The target is a DUF35 domain-containing protein from Candidatus Levybacteria. Its modelled binding site is a patch of strands, edged by loops and a short helical stretch, where hydrophobic side chains mix with charged ones.

Target sequence: MGEVVETDFADKDIFSKKRKIFTSFQIQNLSDIKVGKKYVPFYDGKRAPEFTVISEPESGPLLGKEVPGLWVIIESILDGREIRGPISLSDYGLIPNENGLYCNYAFLVKTEDADKVQLGKLETFPPKKQTPPR

The binder is a 93-residue, four-helix minibinder that starts as: VTADELMAMMLRSPRFYRFLRSIAEYALEKYGDPRKITDEEIKRFLREFIRRNYRRFLARPPEEEEELIESVADILADMVRAMLERFAEAEAQ

Folding the sequences together gives this model.
Amino acid sequence: MGEVVETDFADKDIFSKKRKIFTSFQIQNLSDIKVGKKYVPFYDGKRAPEFTVISEPESGPLLGKEVPGLWVIIESILDGREIRGPISLSDYGLIPNENGLYCNYAFLVKTEDADKVQLGKLETFPPKKQTPPR
Amino acid sequence: VTADELMAMMLRSPRFYRFLRSIAEYALEKYGDPRKITDEEIKRFLREFIRRNYRRFLARPPEEEEELIESVADILADMVRAMLERFAEAEAQ
Repeated sequence: MGEVVETDFADKDIFSKKRKIFTSFQIQNLSDIKVGKKYVPFYDGKRAPEFTVISEPESGPLLGKEVPGLWVIIESILDGREIRGPISLSDYGLIPNENGLYCNYAFLVKTEDADKVQLGKLETFPPKKQTPPR
Repeated sequence: VTADELMAMMLRSPRFYRFLRSIAEYALEKYGDPRKITDEEIKRFLREFIRRNYRRFLARPPEEEEELIESVADILADMVRAMLERFAEAEAQ
């Protein structure tokens, strides 16, 4: 299982010293993340379900544990299930990770701008295009 | 972290969506249909995904850690199956 795609996720075009910009609607600054506001994530050229940010960004410890990064608590419905809990802002390229690299696999857009994103123009990260299927 | 917190971290992570794609590809290659993957395979993949990506957040003794991992994998298996079925339906349309 771990041999399938997680290695490619960590090492390929996903991480870089400069944050990749996929669309002018992409959120680029932490200051645009506000309590009570709704955001739509985009992963690998696809639109994902909306969530609401319900906390200010916090650094560790996360819920009493030492963890790296900057986190917010979100609220959403995902596959009919209500989800409430922490997400990492580094996963959306808003801060670098512990190695000083930005994650470029995903980004956030304000909900009011999400329909303006042209999906056909987004770069994708298919792990199988450079290697045969496993 | 608690089971609910772990699930929130996982389900909203970009790594989770890559994981779903790899499971769908595995099932397509092995069975010709992503929907034919077994529940035991889904749970095994979920446990390995949690161990690989989230073990350091669990902060408990190894036996308790494994109990949490198994519990979360059991809970999420139905959701993963539902997500795989929706992926298959979207591709057919």

All structures and changes in binding described here come from computer modelling, and none is measured. Each mutant is compared with the parent, meaning the best design so far. Residues belong to the binder unless identified as the target's.

## Mutant 1

What do S22A and F57N do?

Predicted affinity decreases. In the parent, F57 in helix 3 rests against target V67 and W71, while S22 only grazes the target. The mutant cannot be placed reliably, plausibly because polar asparagine is a poor substitute for an aromatic ring on that hydrophobic patch.

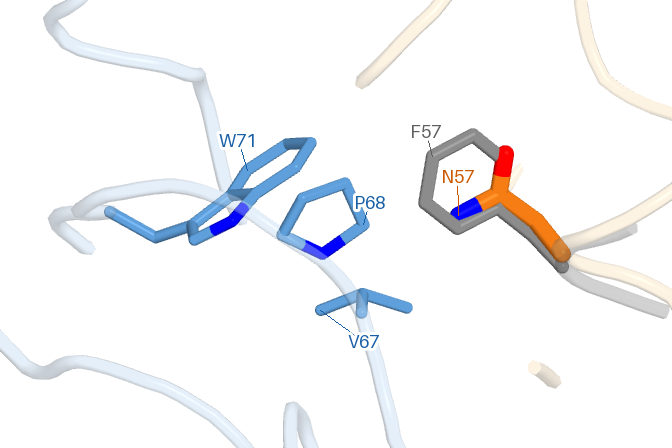
F57N laid onto the parent's pose near target V67, P68 and W71, with the old side chain gray, the new one orange and target residues blue. The close-ups each come from a single predicted structure, whose polar contacts are dashed; the description keeps to bonds found in a majority of the models.

## Mutant 2

How do A8S and S13D fare?

The pair is computed to be unfavorable, with no dependable pose. A8 in helix 1 sits on target G85, and loop residue S13 brushes target D91. A hydroxyl in a snug spot, or one aspartate beside another, could be responsible.

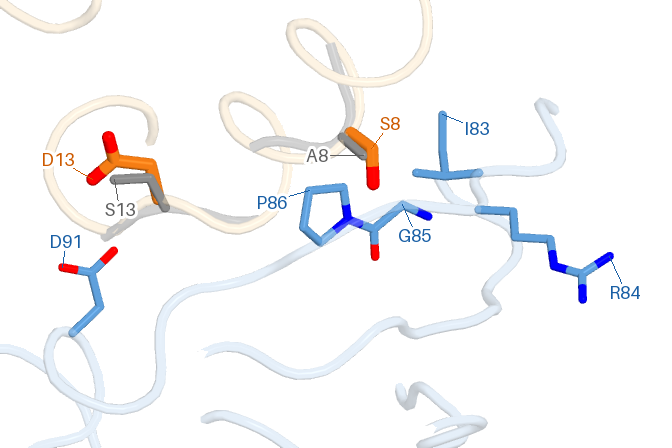
A8S and S13D laid onto the parent's pose near target I83, G85 and D91.

## Mutant 3

What about A8W with F45V?

The predicted effect is negative, and the binding mode becomes uncertain. F45 in helix 3 hardly reaches target M1, so the likelier cause is that tryptophan is too bulky where alanine meets target G85.

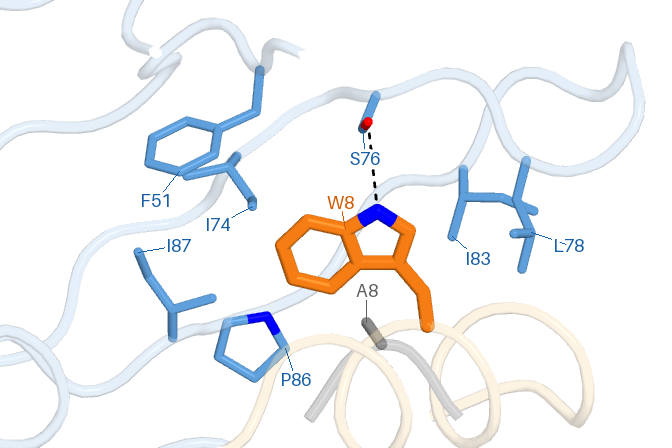
A8W among target F51, I74, L78, I83 and I87.

## Mutant 4

What follows from A8V, F45L and S71E?

Predicted affinity increases, and all three mutations pass into the new parent. V8 keeps alanine's contact with target G85 and adds target I74, I83 and R84. L45 meets target V5, while position 71 has no stable contact before or after.

The binder shifts, bringing D4, E5 and Y17 onto target I83, G85 and Y105, respectively, as E5 leaves target L63 and P14 leaves target A106. Valine's modest hydrophobic bulk probably fits the strands well, though no mutant tests it alone.

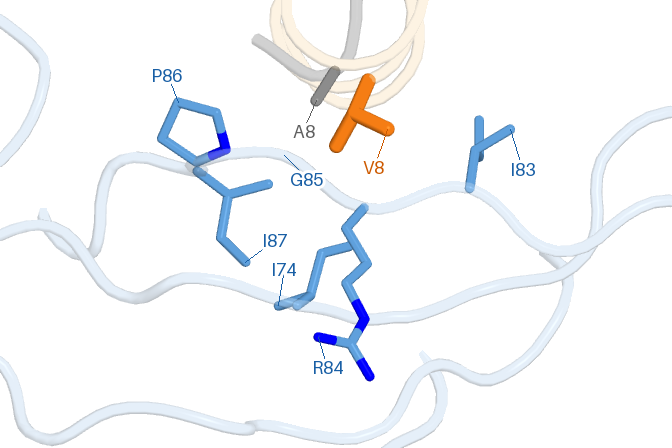
A8V against target I74, I83, R84 and G85.

## Mutant 5

How does the parent respond to R12T, R15E and E48I?

Predicted affinity is much lower, and no convincing pose emerges. The parent's R12, in helix 1, hydrogen-bonds to the backbone of target P49, lies against target I87 and bonds through its own backbone to target Y92. R15 and E48 make only glancing contacts, which points to the loss of arginine's reach at position 12.

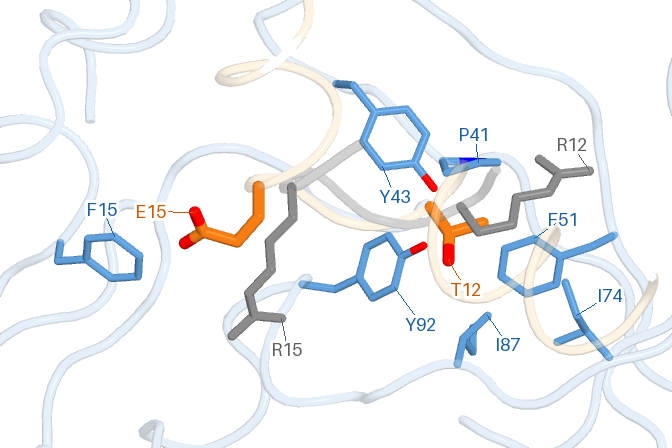
R12T and R15E near target Y43, F51, I87 and Y92.

## Mutant 6

What if R12T is paired with F19K?

This is predicted to be severely damaging, again without a reliable pose. F19 in helix 2 only skims target E6. Losing the R12 contacts is the shared suspect, although lysine at position 19 might also disturb the binder's own packing.

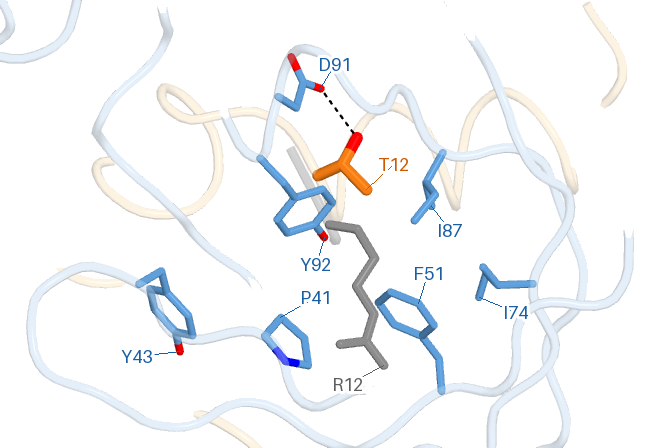
R12T near target Y43, F51, I74 and Y92.

## Mutant 7

Where do E5N and R12L lead?

Predicted affinity is lower. L12 keeps the backbone bond to target Y92 and packs against target I74 and I87, but loses the hydrogen bond to target P49. N5 gives up most of glutamate's contact with target G85 and P86. As the pose shifts, D4 and R21 lose their packing on target I83 and P126. Leucine seems to replace only the hydrophobic part of arginine's role.

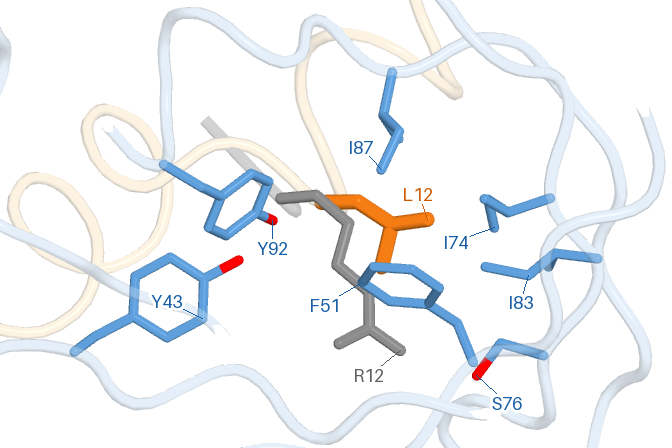
R12L beside target I74, I87 and Y92.

## Mutant 8

What is the effect of P14K, R52K and R56L?

The predicted effect is strongly negative, and the binder has no trustworthy placement. P14 in helix 2 nestles among target F9, D91, C103 and Y105, whereas both arginines are peripheral. A long, flexible lysine may not fit where the compact proline ring does.

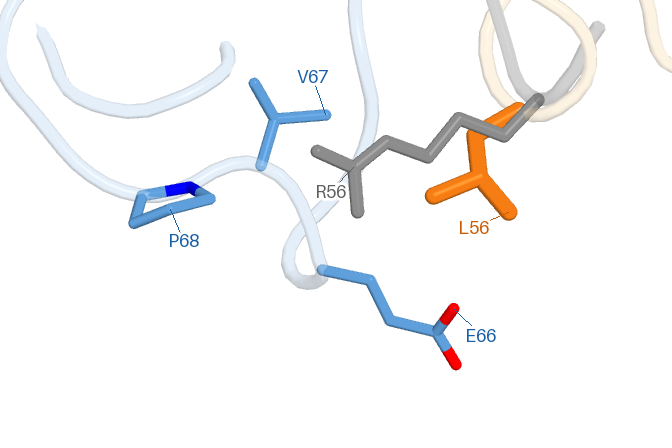
R56L laid onto the parent's pose near target E66, V67 and P68.

## Mutant 9

What happens with I23V and E48I?

They are predicted to be tolerated, with no real gain, so the parent stays. The pose shifts, position 23 loses its packing on target V5, and position 48 loses a faint contact with target E3. Neither contact appears essential.

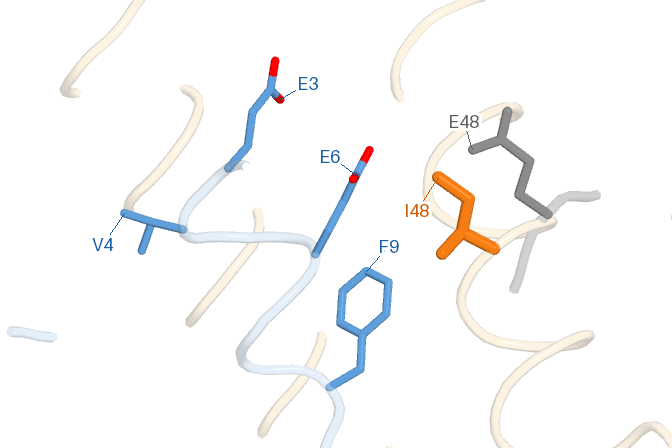
E48I near target E3, V4, E6 and F9.

## Mutant 10

How do Y17L and E41D compare with the parent?

Predicted affinity decreases. L17 in helix 2 keeps target Y105 and adds target Y43, and D41 no longer sits near the like charge of target E3, so the local contacts do not explain the result. Losses elsewhere may: M9 leaves target W71, R21 leaves target P126, and R12 loses its backbone bond to target Y92.

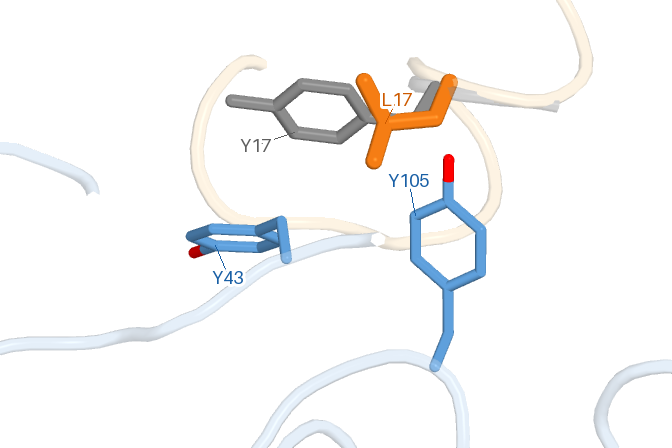
Y17L beside target Y43 and Y105.

## Mutant 11

What comes of D4Y, E5M and E41L?

The set is computed to be highly unfavorable and yields no credible pose. In the parent's helix 1, D4 forms a salt bridge with target R81 and touches target I83, while E5 lies over target G85 and P86. Losing the bridge may outweigh any relief from removing E41's charge near target E3.

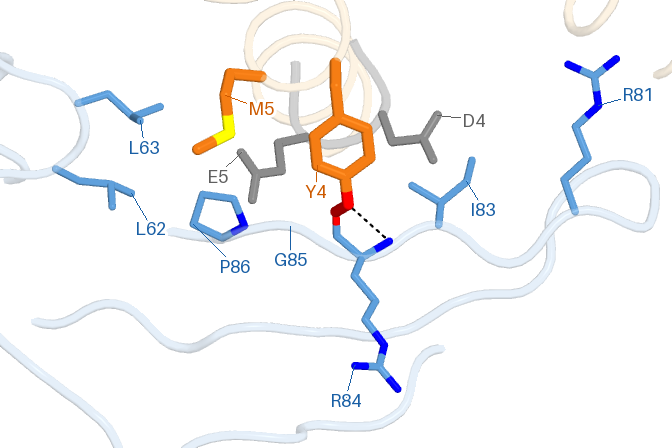
D4Y and E5M near target R81, I83, G85 and P86.

## Mutant 12

And P14K with F49N and R52K?

Predicted affinity decreases sharply, leaving the pose unresolved. F49 and R52 in helix 3 scarcely meet the target. This adds to the suspicion that proline's fit near target C103 and Y105 matters, but R52K accompanies P14K both times.

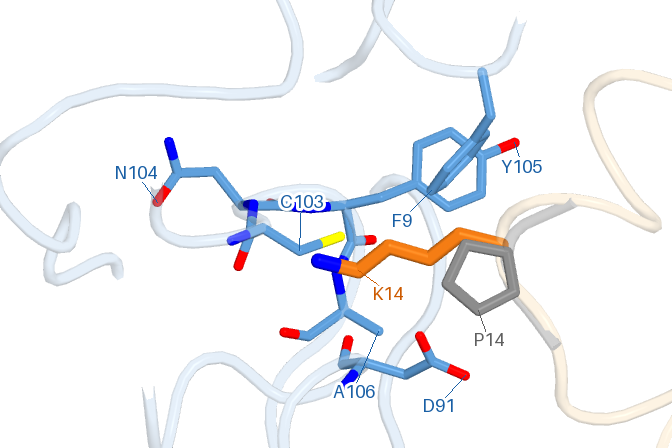
P14K laid onto the parent's pose among target F9, D91, C103 and Y105.

## Mutant 13

What do M9K, R12T and F49M do together?

They are predicted to be very damaging, and no clear binding mode survives. Besides shortening R12, the mutant puts a charge where M9 packs against target W71 and P86, a surface that should prefer a nonpolar partner. F49 has little contact to lose.

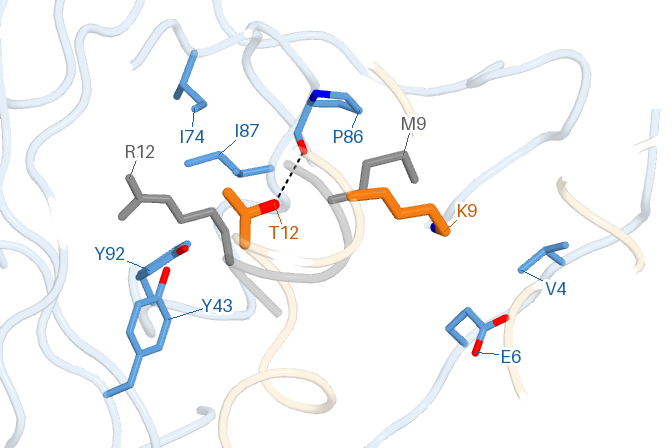
R12T and M9K near target Y43, I74, P86 and I87.

## Mutant 14

How do E5Y, M9L and R56Q turn out?

The predicted effect is negative. Y5 adds target L63 to its contacts and Q56 remains marginal, but L9 holds only target P86, losing target W71. The shifted pose also takes L11 off target L78. Branched leucine may lack the reach of methionine.

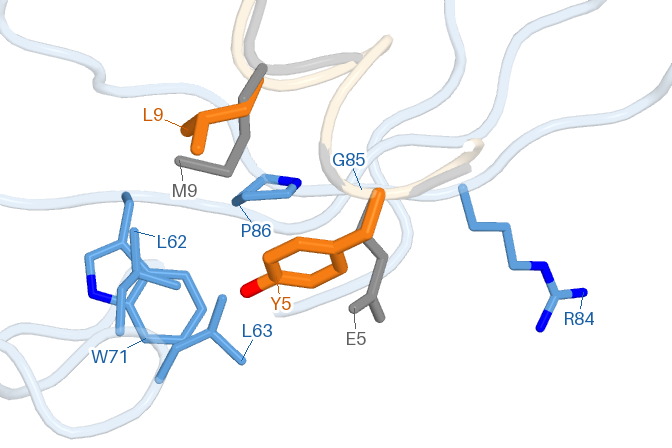
E5Y and M9L near target L63, W71, G85 and P86.

## Mutant 15

What does R12T do alongside S22G?

Predicted affinity is far lower. T12 still touches target I87 and makes backbone hydrogen bonds to target Y43 and Y92, but the bond to target P49 is gone. G22 loses serine's light contacts, and R21 trades packing on target P126 for a hydrogen bond to its backbone. Threonine is probably too short, and glycine may also loosen helix 2.

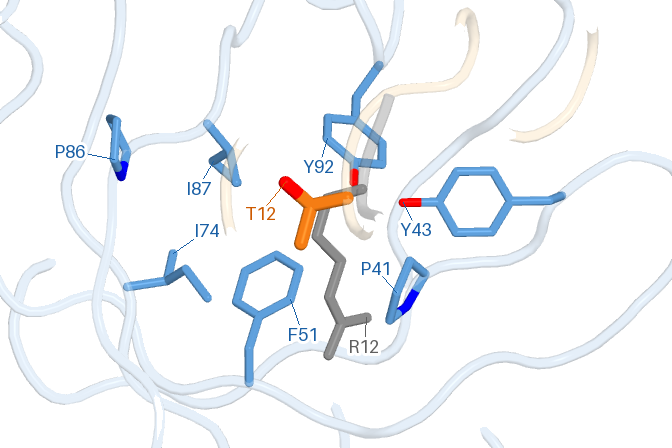
R12T beside target Y43, I87 and Y92.

## Mutant 16

What results from R15E and M79E?

The pair is computed to be highly favorable, and this mutant becomes the parent. E79 in helix 4 packs against target L78, which methionine only grazes. E15 exchanges a faint contact with target F9 for a place near target D91, a like-charge pairing that does not explain the gain.

The benefit may come from the shifted pose, in which R12 also packs against target F51. Neither mutation can be credited alone, but the result suggests R15E is not the main problem in mutant 5.

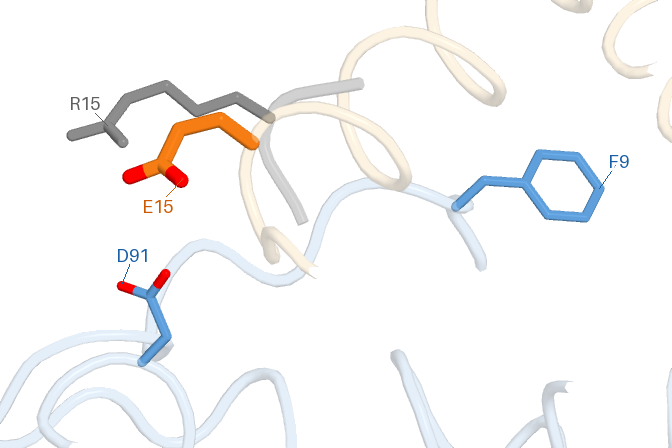
R15E near target F9 and D91.

## Mutant 17

How does this parent take R12T, F19K and I23V?

Predicted affinity decreases steeply, and no pose is reliable. F19 and I23 have no lasting target contact here. R12, however, packs against target F51, I74 and I87 and hydrogen-bonds to target P49 and S76, a network that threonine is unlikely to span.

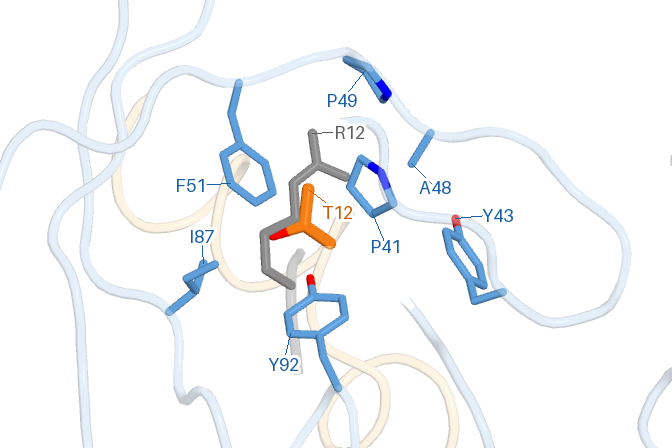
R12T near target Y43, P49, F51 and I87.

## Mutant 18

What changes with R21K, E25V and F87E?

The predicted effect is strongly negative. K21 keeps the salt bridge to target D44 and adds target F9, E87 gains a salt bridge to target K46, M7 reaches target L78, and position 25 stays out of contact. These gains leave the result unexplained, although E79 now lies near target D79 and may be repelled.

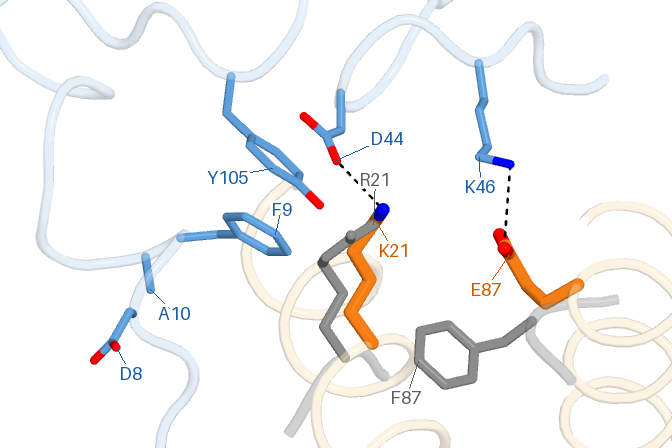
R21K and F87E near target F9, D44 and K46.

## The resulting design

Mutant 16 is the best design overall. It carries A8V, R15E, F45L, S71E and M79E, its interface is modelled with confidence, and its predicted affinity is far higher than the starting design's.

Final sequence: VTADELMVMMLRSPEFYRFLRSIAEYALEKYGDPRKITDEEIKRLLREFIRRNYRRFLARPPEEEEELIEEVADILADEVRAMLERFAEAEAQ

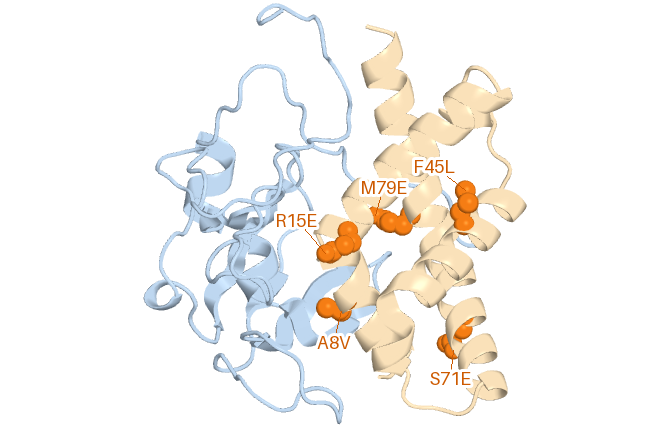
The final complex, with the target pale blue, the binder pale orange and side chains that differ from the start as orange spheres.

## What the target wants

The predictions favor a binder that lays helix 1 across the target's strands, though every positional preference is inferred from combined mutations. The clearest is arginine at position 12, whose long stem can pack against target F51, I74 and I87 while its tip forms hydrogen bonds. Nearby, they favor an acid at position 4 for target R81, a compact hydrophobic valine at 8, and methionine at 9 for target W71 and P86.

Around this core, the favored design keeps proline at 14 against target C103 and Y105, aromatic rings at 17 and 57 for target Y43 and V67, and arginine at 21 for target D44. Glutamates at 15 and 79 are favored as a pair. The predictions argue against shortening R12, removing the charge of D4, placing serine or tryptophan at 8, and putting lysine at 9 or 14.